Shaping a nanobody to a plant sulfate transporter

A surface that mixes hydrocarbon side chains, charged groups and exposed glycine backbone poses a chemical problem: a binder must cover the greasy parts while giving partners to the polar groups it takes out of water. Here the surface belongs to a sulfate transporter 2.1-like protein from Pentapetalae, and the binder is a nanobody. All structures and binding outcomes below are computed rather than measured.

Target sequence: MVTISFTKIILISIRPGTETLGKLPGTEMFCDTAQYPMAVKIPGVMIIRVKSALFCFANANFVRERIVRWITAQKAADTKGQTKDKEAIHLVILDMSNLINIDTSGIATLEELQKNLISEGIELAVANPRWQVIHKLKLSNFVGKIGGRVFVTVGEAVDASFGGKFATACEC

Starting nanobody: EVQLVESGGGQVETGGSLRLSCQASGSLSSIFSVAWFRQRPGKEREFVATIYINTGYETYGSSVKGRFTISRDNAKSTVYLQMNSLKPEDTAVYYCYASQGPIRSWGQGTQVTVSS

Predicted complex (target, then binder):
Amino acid sequence: MVTISFTKIILISIRPGTETLGKLPGTEMFCDTAQYPMAVKIPGVMIIRVKSALFCFANANFVRERIVRWITAQKAADTKGQTKDKEAIHLVILDMSNLINIDTSGIATLEELQKNLISEGIELAVANPRWQVIHKLKLSNFVGKIGGRVFVTVGEAVDASFGGKFATACEC
Amino acid sequence: EVQLVESGGGQVETGGSLRLSCQASGSLSSIFSVAWFRQRPGKEREFVATIYINTGYETYGSSVKGRFTISRDNAKSTVYLQMNSLKPEDTAVYYCYASQGPIRSWGQGTQVTVSS
């Protein structure tokens, strides 16, 4: 009984859930589209909420691989002419609201994700990082590597992408 | 939507150098990032280099790192790609690409040919 429960906790920690977010009509709220089918996806923008409290060696690559796989599937659809330029993904927003901390392995995985995305002409932004996370992202110069695209909220990240201006919403 | 005009392409021998220019309509300050992509014959488009206008941060594709340098001149609204130690596999059409939020702009491309 106790051993089974402990094993389950370990498995959940290794394979963190992710949520694809959309905007609830008439609000500024972004919600999981699987739970709220009325949530509208933002054209050209992929919004991913990481449900894990830690972004570290054990789980970071799972999140990166999922994002890369999704982008690869989008390119296959584009090759068949099923999407228009405005609907092609140009921005990935990582919602880090659940993330309490990140280690050097997690940051290295974010850097690999950035390289994967930039090679496809896709930009990466971060939304909702807690103090400990943003501090480490600044120390590692990851903030510079994504062109300063760090925002307090997902809504701000979306708005900045449509305004053509780079982010000036510095938490510090 | 910004207009991009590439220039500086041409023929060069292996080991030679070329500098590509990408002139943007209007100020670079309205642009988040400028990148170079290339398409080799029969291949998919390949990332070459990007510069973020606000931070000056540069990143490069693995095949060109150490040989190519991206830079900018804000006064001329121009981004450059200095290509050194050119190899025959660098032969491609090079495209300038600019990001302004959802607006993505491509230039017409400039041919670079590296002969043996």

Numbering runs sequentially along each chain, without an antibody scheme. In the binder's first variable loop, CDR1, F32 lies against target E123 and R149, and S33 hydrogen-bonds to that glutamate. CDR2 follows target G144 to G147, framework F47 covers target I118 and S119, and CDR3 reaches target H90, G121, E123 and F162. Each trial mutates the best design so far, called the reference.

Trial 1 makes F32W, and the binder's predicted hold on the target tightens. The phenylalanine touches target E123, G147, R149 and F166. Tryptophan keeps E123 and R149 but exchanges the others for target L91 and S161, suggesting that its broader ring fits this mixed patch better. Nearby, binder T55 gains a hydrogen bond to the backbone of target G144. F32W enters the reference.

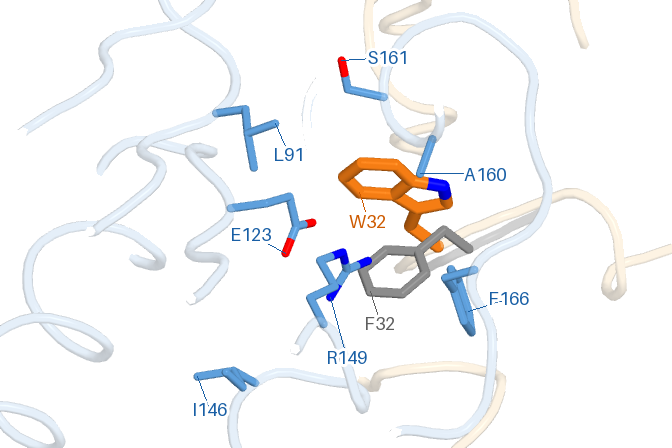
F32W, with the old side chain gray, the new one orange, and target residues including L91, E123, R149 and S161 blue. Throughout, dashed lines are the polar contacts of just the one model drawn; the text goes by what most predictions agree on, which may be fewer bonds.

In trial 2, Y52L in CDR2 renders the binder less sticky in the prediction. Tyrosine hydrogen-bonds to target Q114 and E123 while resting against I118 and G147. Leucine, shorter and without a hydroxyl, meets only target I146. The lost reach and polar bonding probably both matter, and Y52 stays.

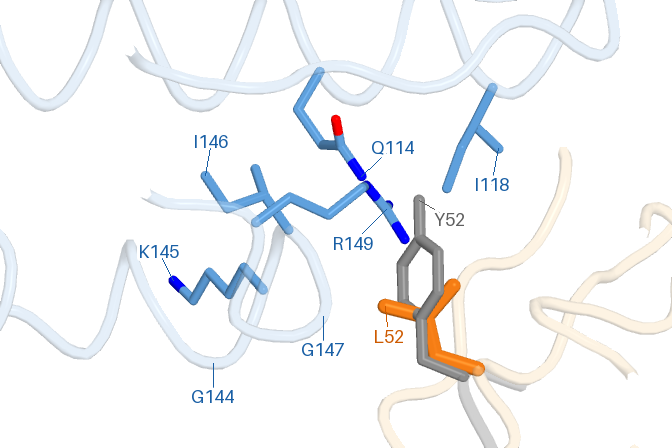
Y52L among target Q114, I118, I146 and G147.

Trial 3 introduces R104L in CDR3, and the modelled interaction suffers greatly. Arginine lies against target H90, whereas the leucine variant cannot be placed reliably on the target. A long polar side chain may suit this histidine's surroundings better than a branched hydrocarbon.

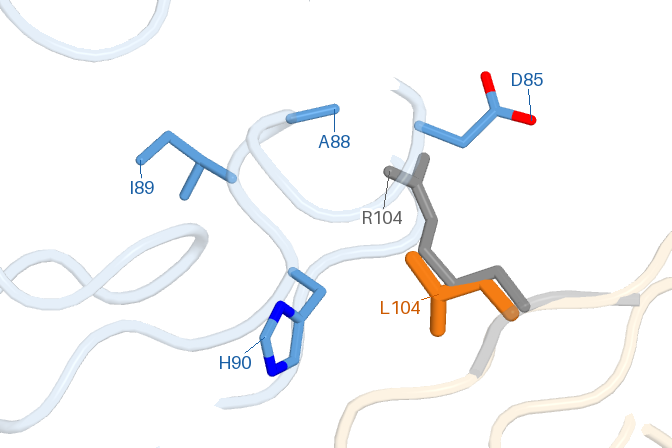
R104L, overlaid on the earlier design's pose, near target D85 and H90.

Trial 4, G101N in CDR3, is predicted to underperform the reference by far. The glycine only grazes target H90 and S161, yet its replacement leaves no dependable binding arrangement. Contacts explain little here; the loop may need glycine's small size or backbone freedom.

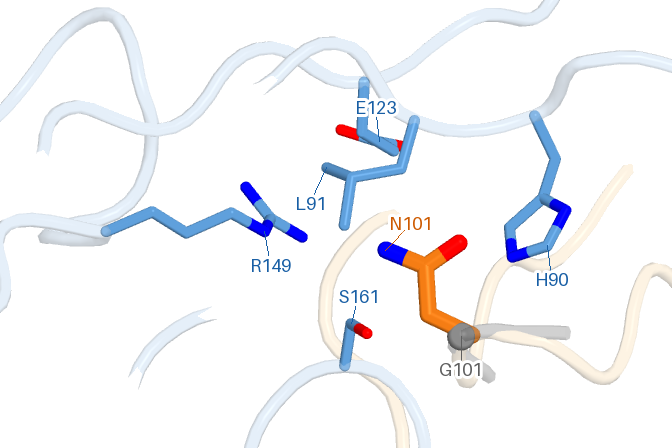
G101N near target H90, L91, E123 and S161.

With Y52W in trial 5, the computed hold loosens sharply. No convincing complex forms to replace the one in which tyrosine bonds to target Q114 and E123. Since both smaller leucine and larger tryptophan do worse, the position seems to favor tyrosine's particular shape and hydroxyl.

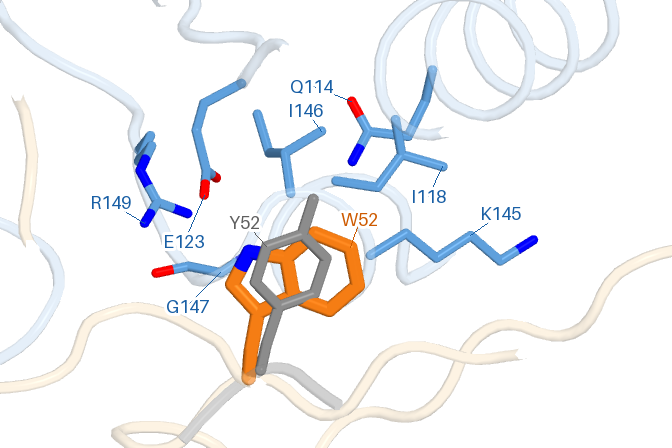
Y52W among target Q114, I118, E123 and G147.

Trial 6 combines Y57E/S99E/P102Q, which is expected to make the binder far less sticky. In the reference, CDR2 Y57 leans on target K145, while in CDR3, S99 brushes target E123 and P102 meets target F162. The variant's placement is uncertain. A glutamate beside target E123 could be repelled, and removing proline could slacken the loop, but the effects cannot be separated.

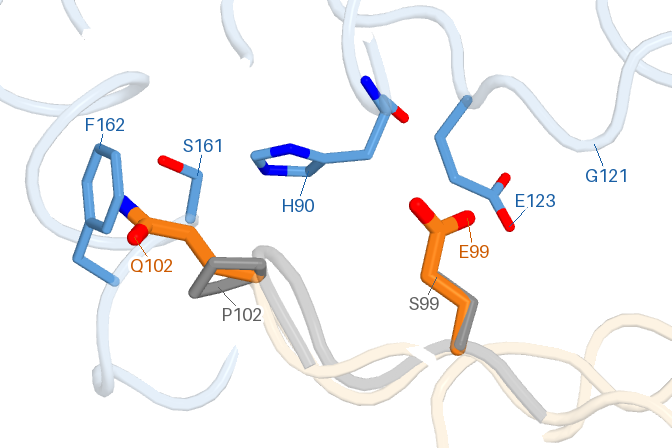
P102Q and S99E, overlaid on the earlier design's pose, near target H90, E123 and F162.

Trial 7 makes Y57K alone, and the predicted interaction suffers badly. Tyrosine's contact with target K145 gives way to a complex too uncertain to interpret. An aromatic ring can lie along a lysine's hydrocarbon stem; a second lysine lacks that flat face and may add charge repulsion.

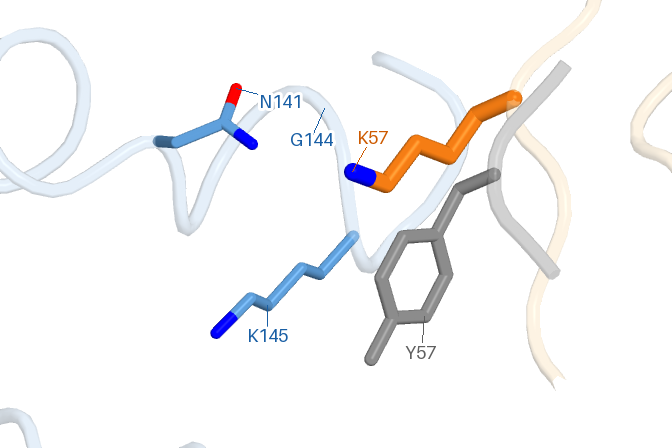
Y57K near target N141, G144 and K145.

Trial 8, I31L/S99T/Q100R, far outperforms the reference in predicted binding. Where binder S99 scarcely reaches target E123, threonine both hydrogen-bonds to it and presses against it. Position 31 in CDR1 has no steady contact before or after, and R100 in CDR3 only skims target S161 to G163, much as glutamine skims S161.

Elsewhere, binder E44 gains a salt bridge to target K75 and binder P102 reaches target G44 and V45, although binder Y52 lets go of target E123. Threonine's extra methyl may steady its hydroxyl, but no variant isolates that mutation. All three are carried forward.

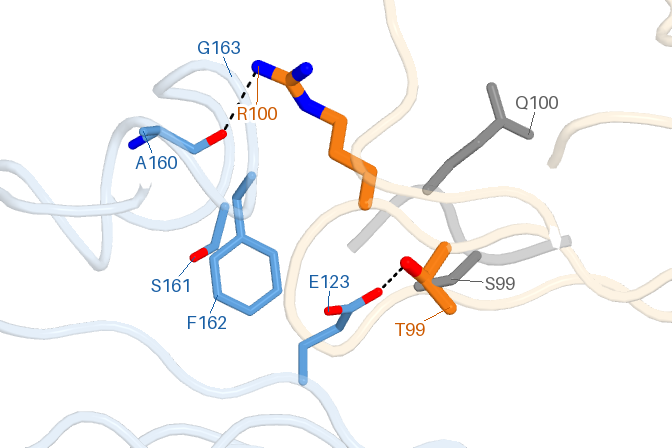
S99T and Q100R near target E123, S161, F162 and G163.

With the CDR2 mutation T59V in trial 9, the modelled hold loosens greatly. Both side chains contact target I118, so exchanging a hydroxyl for a methyl looks harmless locally. However, binder E44 loses its salt bridge to target K75, and binder T55 loses its hydrogen bond and packing with target G144. The hydroxyl may help set how the wider binding face sits.

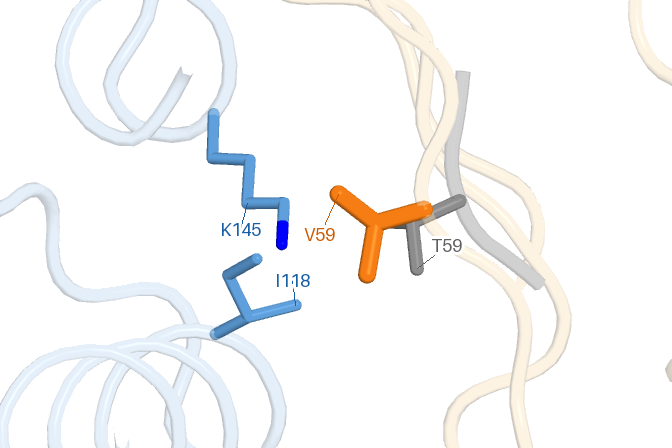
T59V beside target I118 and K145.

In trial 10, R100W leaves the binder much less sticky in the model. Arginine's glancing touches on target S161, F162 and G163 become firmer packing against G163 alone. That does not explain the loss, though a large hydrophobic ring may be poorly suited to the rim of the site.

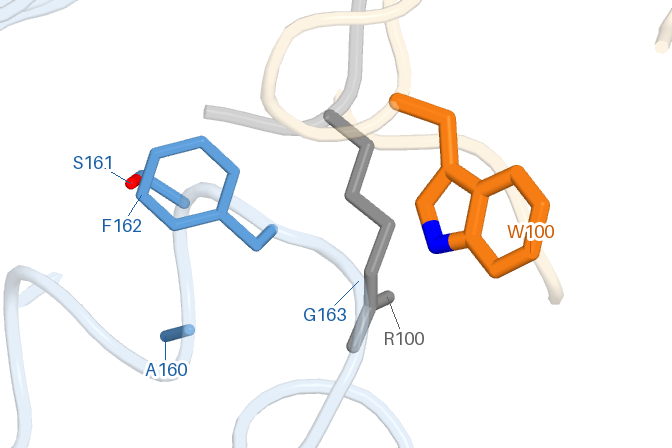
R100W near target A160, S161, F162 and G163.

Trial 11 introduces Y57A/Y97M/T99V, and the computed interaction suffers severely. The mutations remove the ring lying on target G144 and K145, the CDR3 tyrosine bonded to the backbone of target G121, and the hydroxyl facing target E123. No trustworthy pose remains, and any of these losses could be responsible.

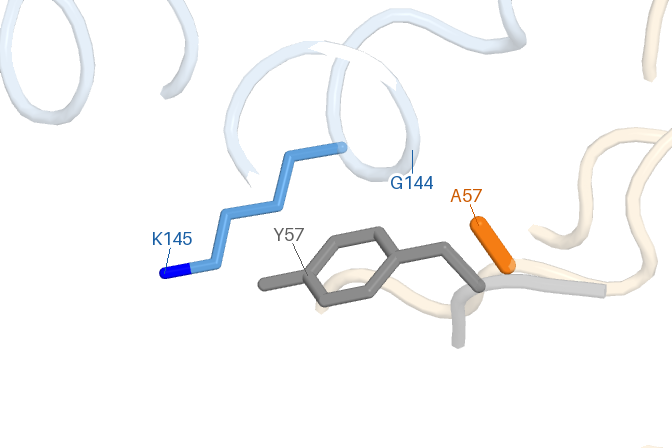
Y57A beside target G144 and K145.

Trial 12, T55Q/G101L/R104T, is predicted to fall far short of the reference. Beforehand, binder T55 hydrogen-bonds to the backbone of target G144, binder R104 bonds to target H90, and binder G101 sits lightly against that same histidine and its neighbors. The variant has no well-defined placement. Disrupted bonds and crowding are both plausible, without singling out one mutation.

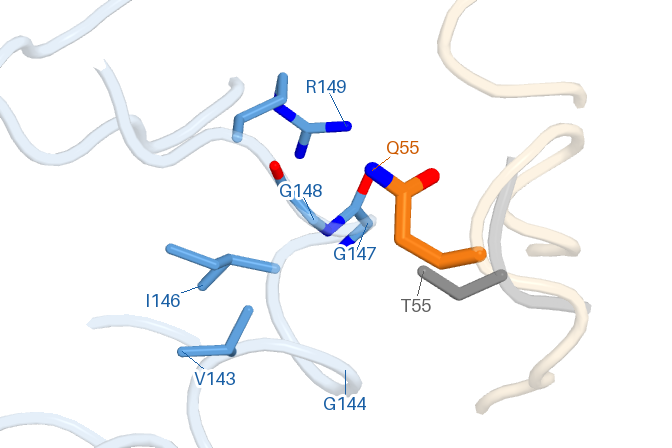
T55Q, overlaid on the earlier design's pose, near target G144, I146 and G147.

With N54E in trial 13, the predicted hold tightens. This CDR2 asparagine hardly meets target G147, whereas the longer, negatively charged glutamate forms a salt bridge with target R149. Binder W32 also gains contact with target F151, and binder P102 with target H90. Charge pairing is the likely benefit, and N54E joins the reference.

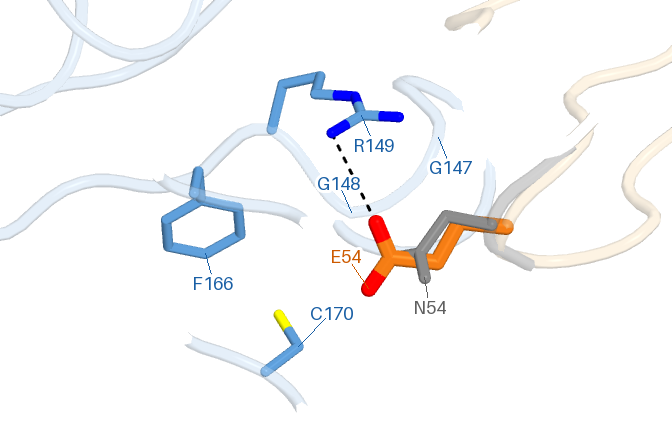
N54E near target G147, G148 and R149.

In trial 14, Y57Q is expected to render the binder far less sticky. The tyrosine covers target G144 and K145, and with glutamine no reliable complex emerges. Because glutamine is neutral, repulsion cannot account for every setback at this position. Loss of the aromatic side chain fits all the replacements tried.

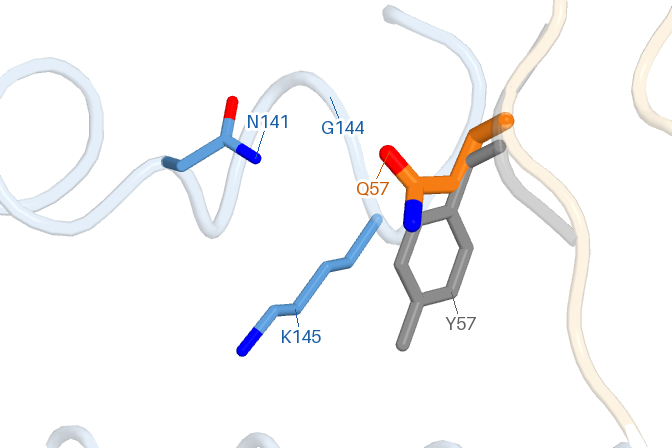
Y57Q near target N141, G144 and K145.

Trial 15 makes S29V/L31Y/R104S, and the modelled interaction suffers greatly. In the reference's CDR1, S29 has no lasting contact and L31 only brushes target R149, while binder R104 bonds to and lies against target H90. The variant cannot be positioned with confidence. Losing the arginine is a reasonable suspect given R104L, although the CDR1 mutations may contribute.

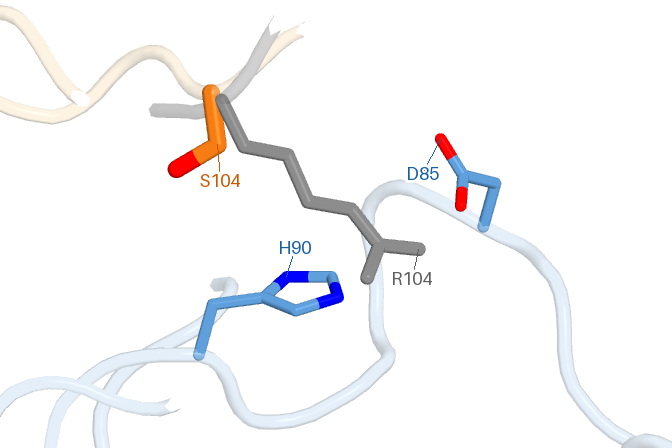
R104S, overlaid on the earlier design's pose, near target D85 and H90.

The best design is therefore that of trial 13, carrying I31L/F32W/N54E/S99T/Q100R. Its predicted binding is far better than that of the starting nanobody, and its interface is modelled with confidence.

Final nanobody: EVQLVESGGGQVETGGSLRLSCQASGSLSSLWSVAWFRQRPGKEREFVATIYIETGYETYGSSVKGRFTISRDNAKSTVYLQMNSLKPEDTAVYYCYATRGPIRSWGQGTQVTVSS

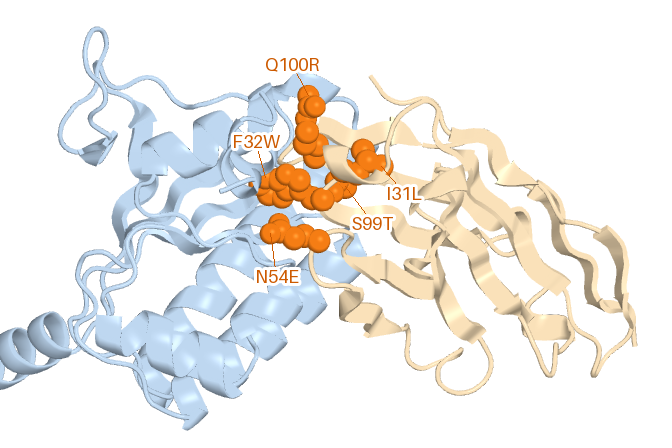
The final complex, with the target pale blue, the binder pale orange, and side chains that differ from the start as orange spheres.

Against this target, the predictions favor aromatic packing surrounded by well-placed polar groups. On the binder, that means a broad tryptophan at 32 against target L91, E123, R149 and F151, a tyrosine at 52 bonding to target Q114, and another at 57 over target G144 and K145. They favor an acidic residue at 54 opposite target R149, and arginine at 104 beside target H90. The best model also uses small hydroxyl side chains, with binder S33 and T99 bonding to target E123, and binder T55 to the backbone of target G144. Binder Y97 bonds to the backbone of target G121, while binder F47 and P102 cover the hydrophobic patches around target I118 and F162, respectively.

The predictions disfavor replacing binder Y52, Y57 or R104, adding a side chain at G101, putting tryptophan at 100, or removing the hydroxyl of T59, even though it lies against a hydrophobic target residue.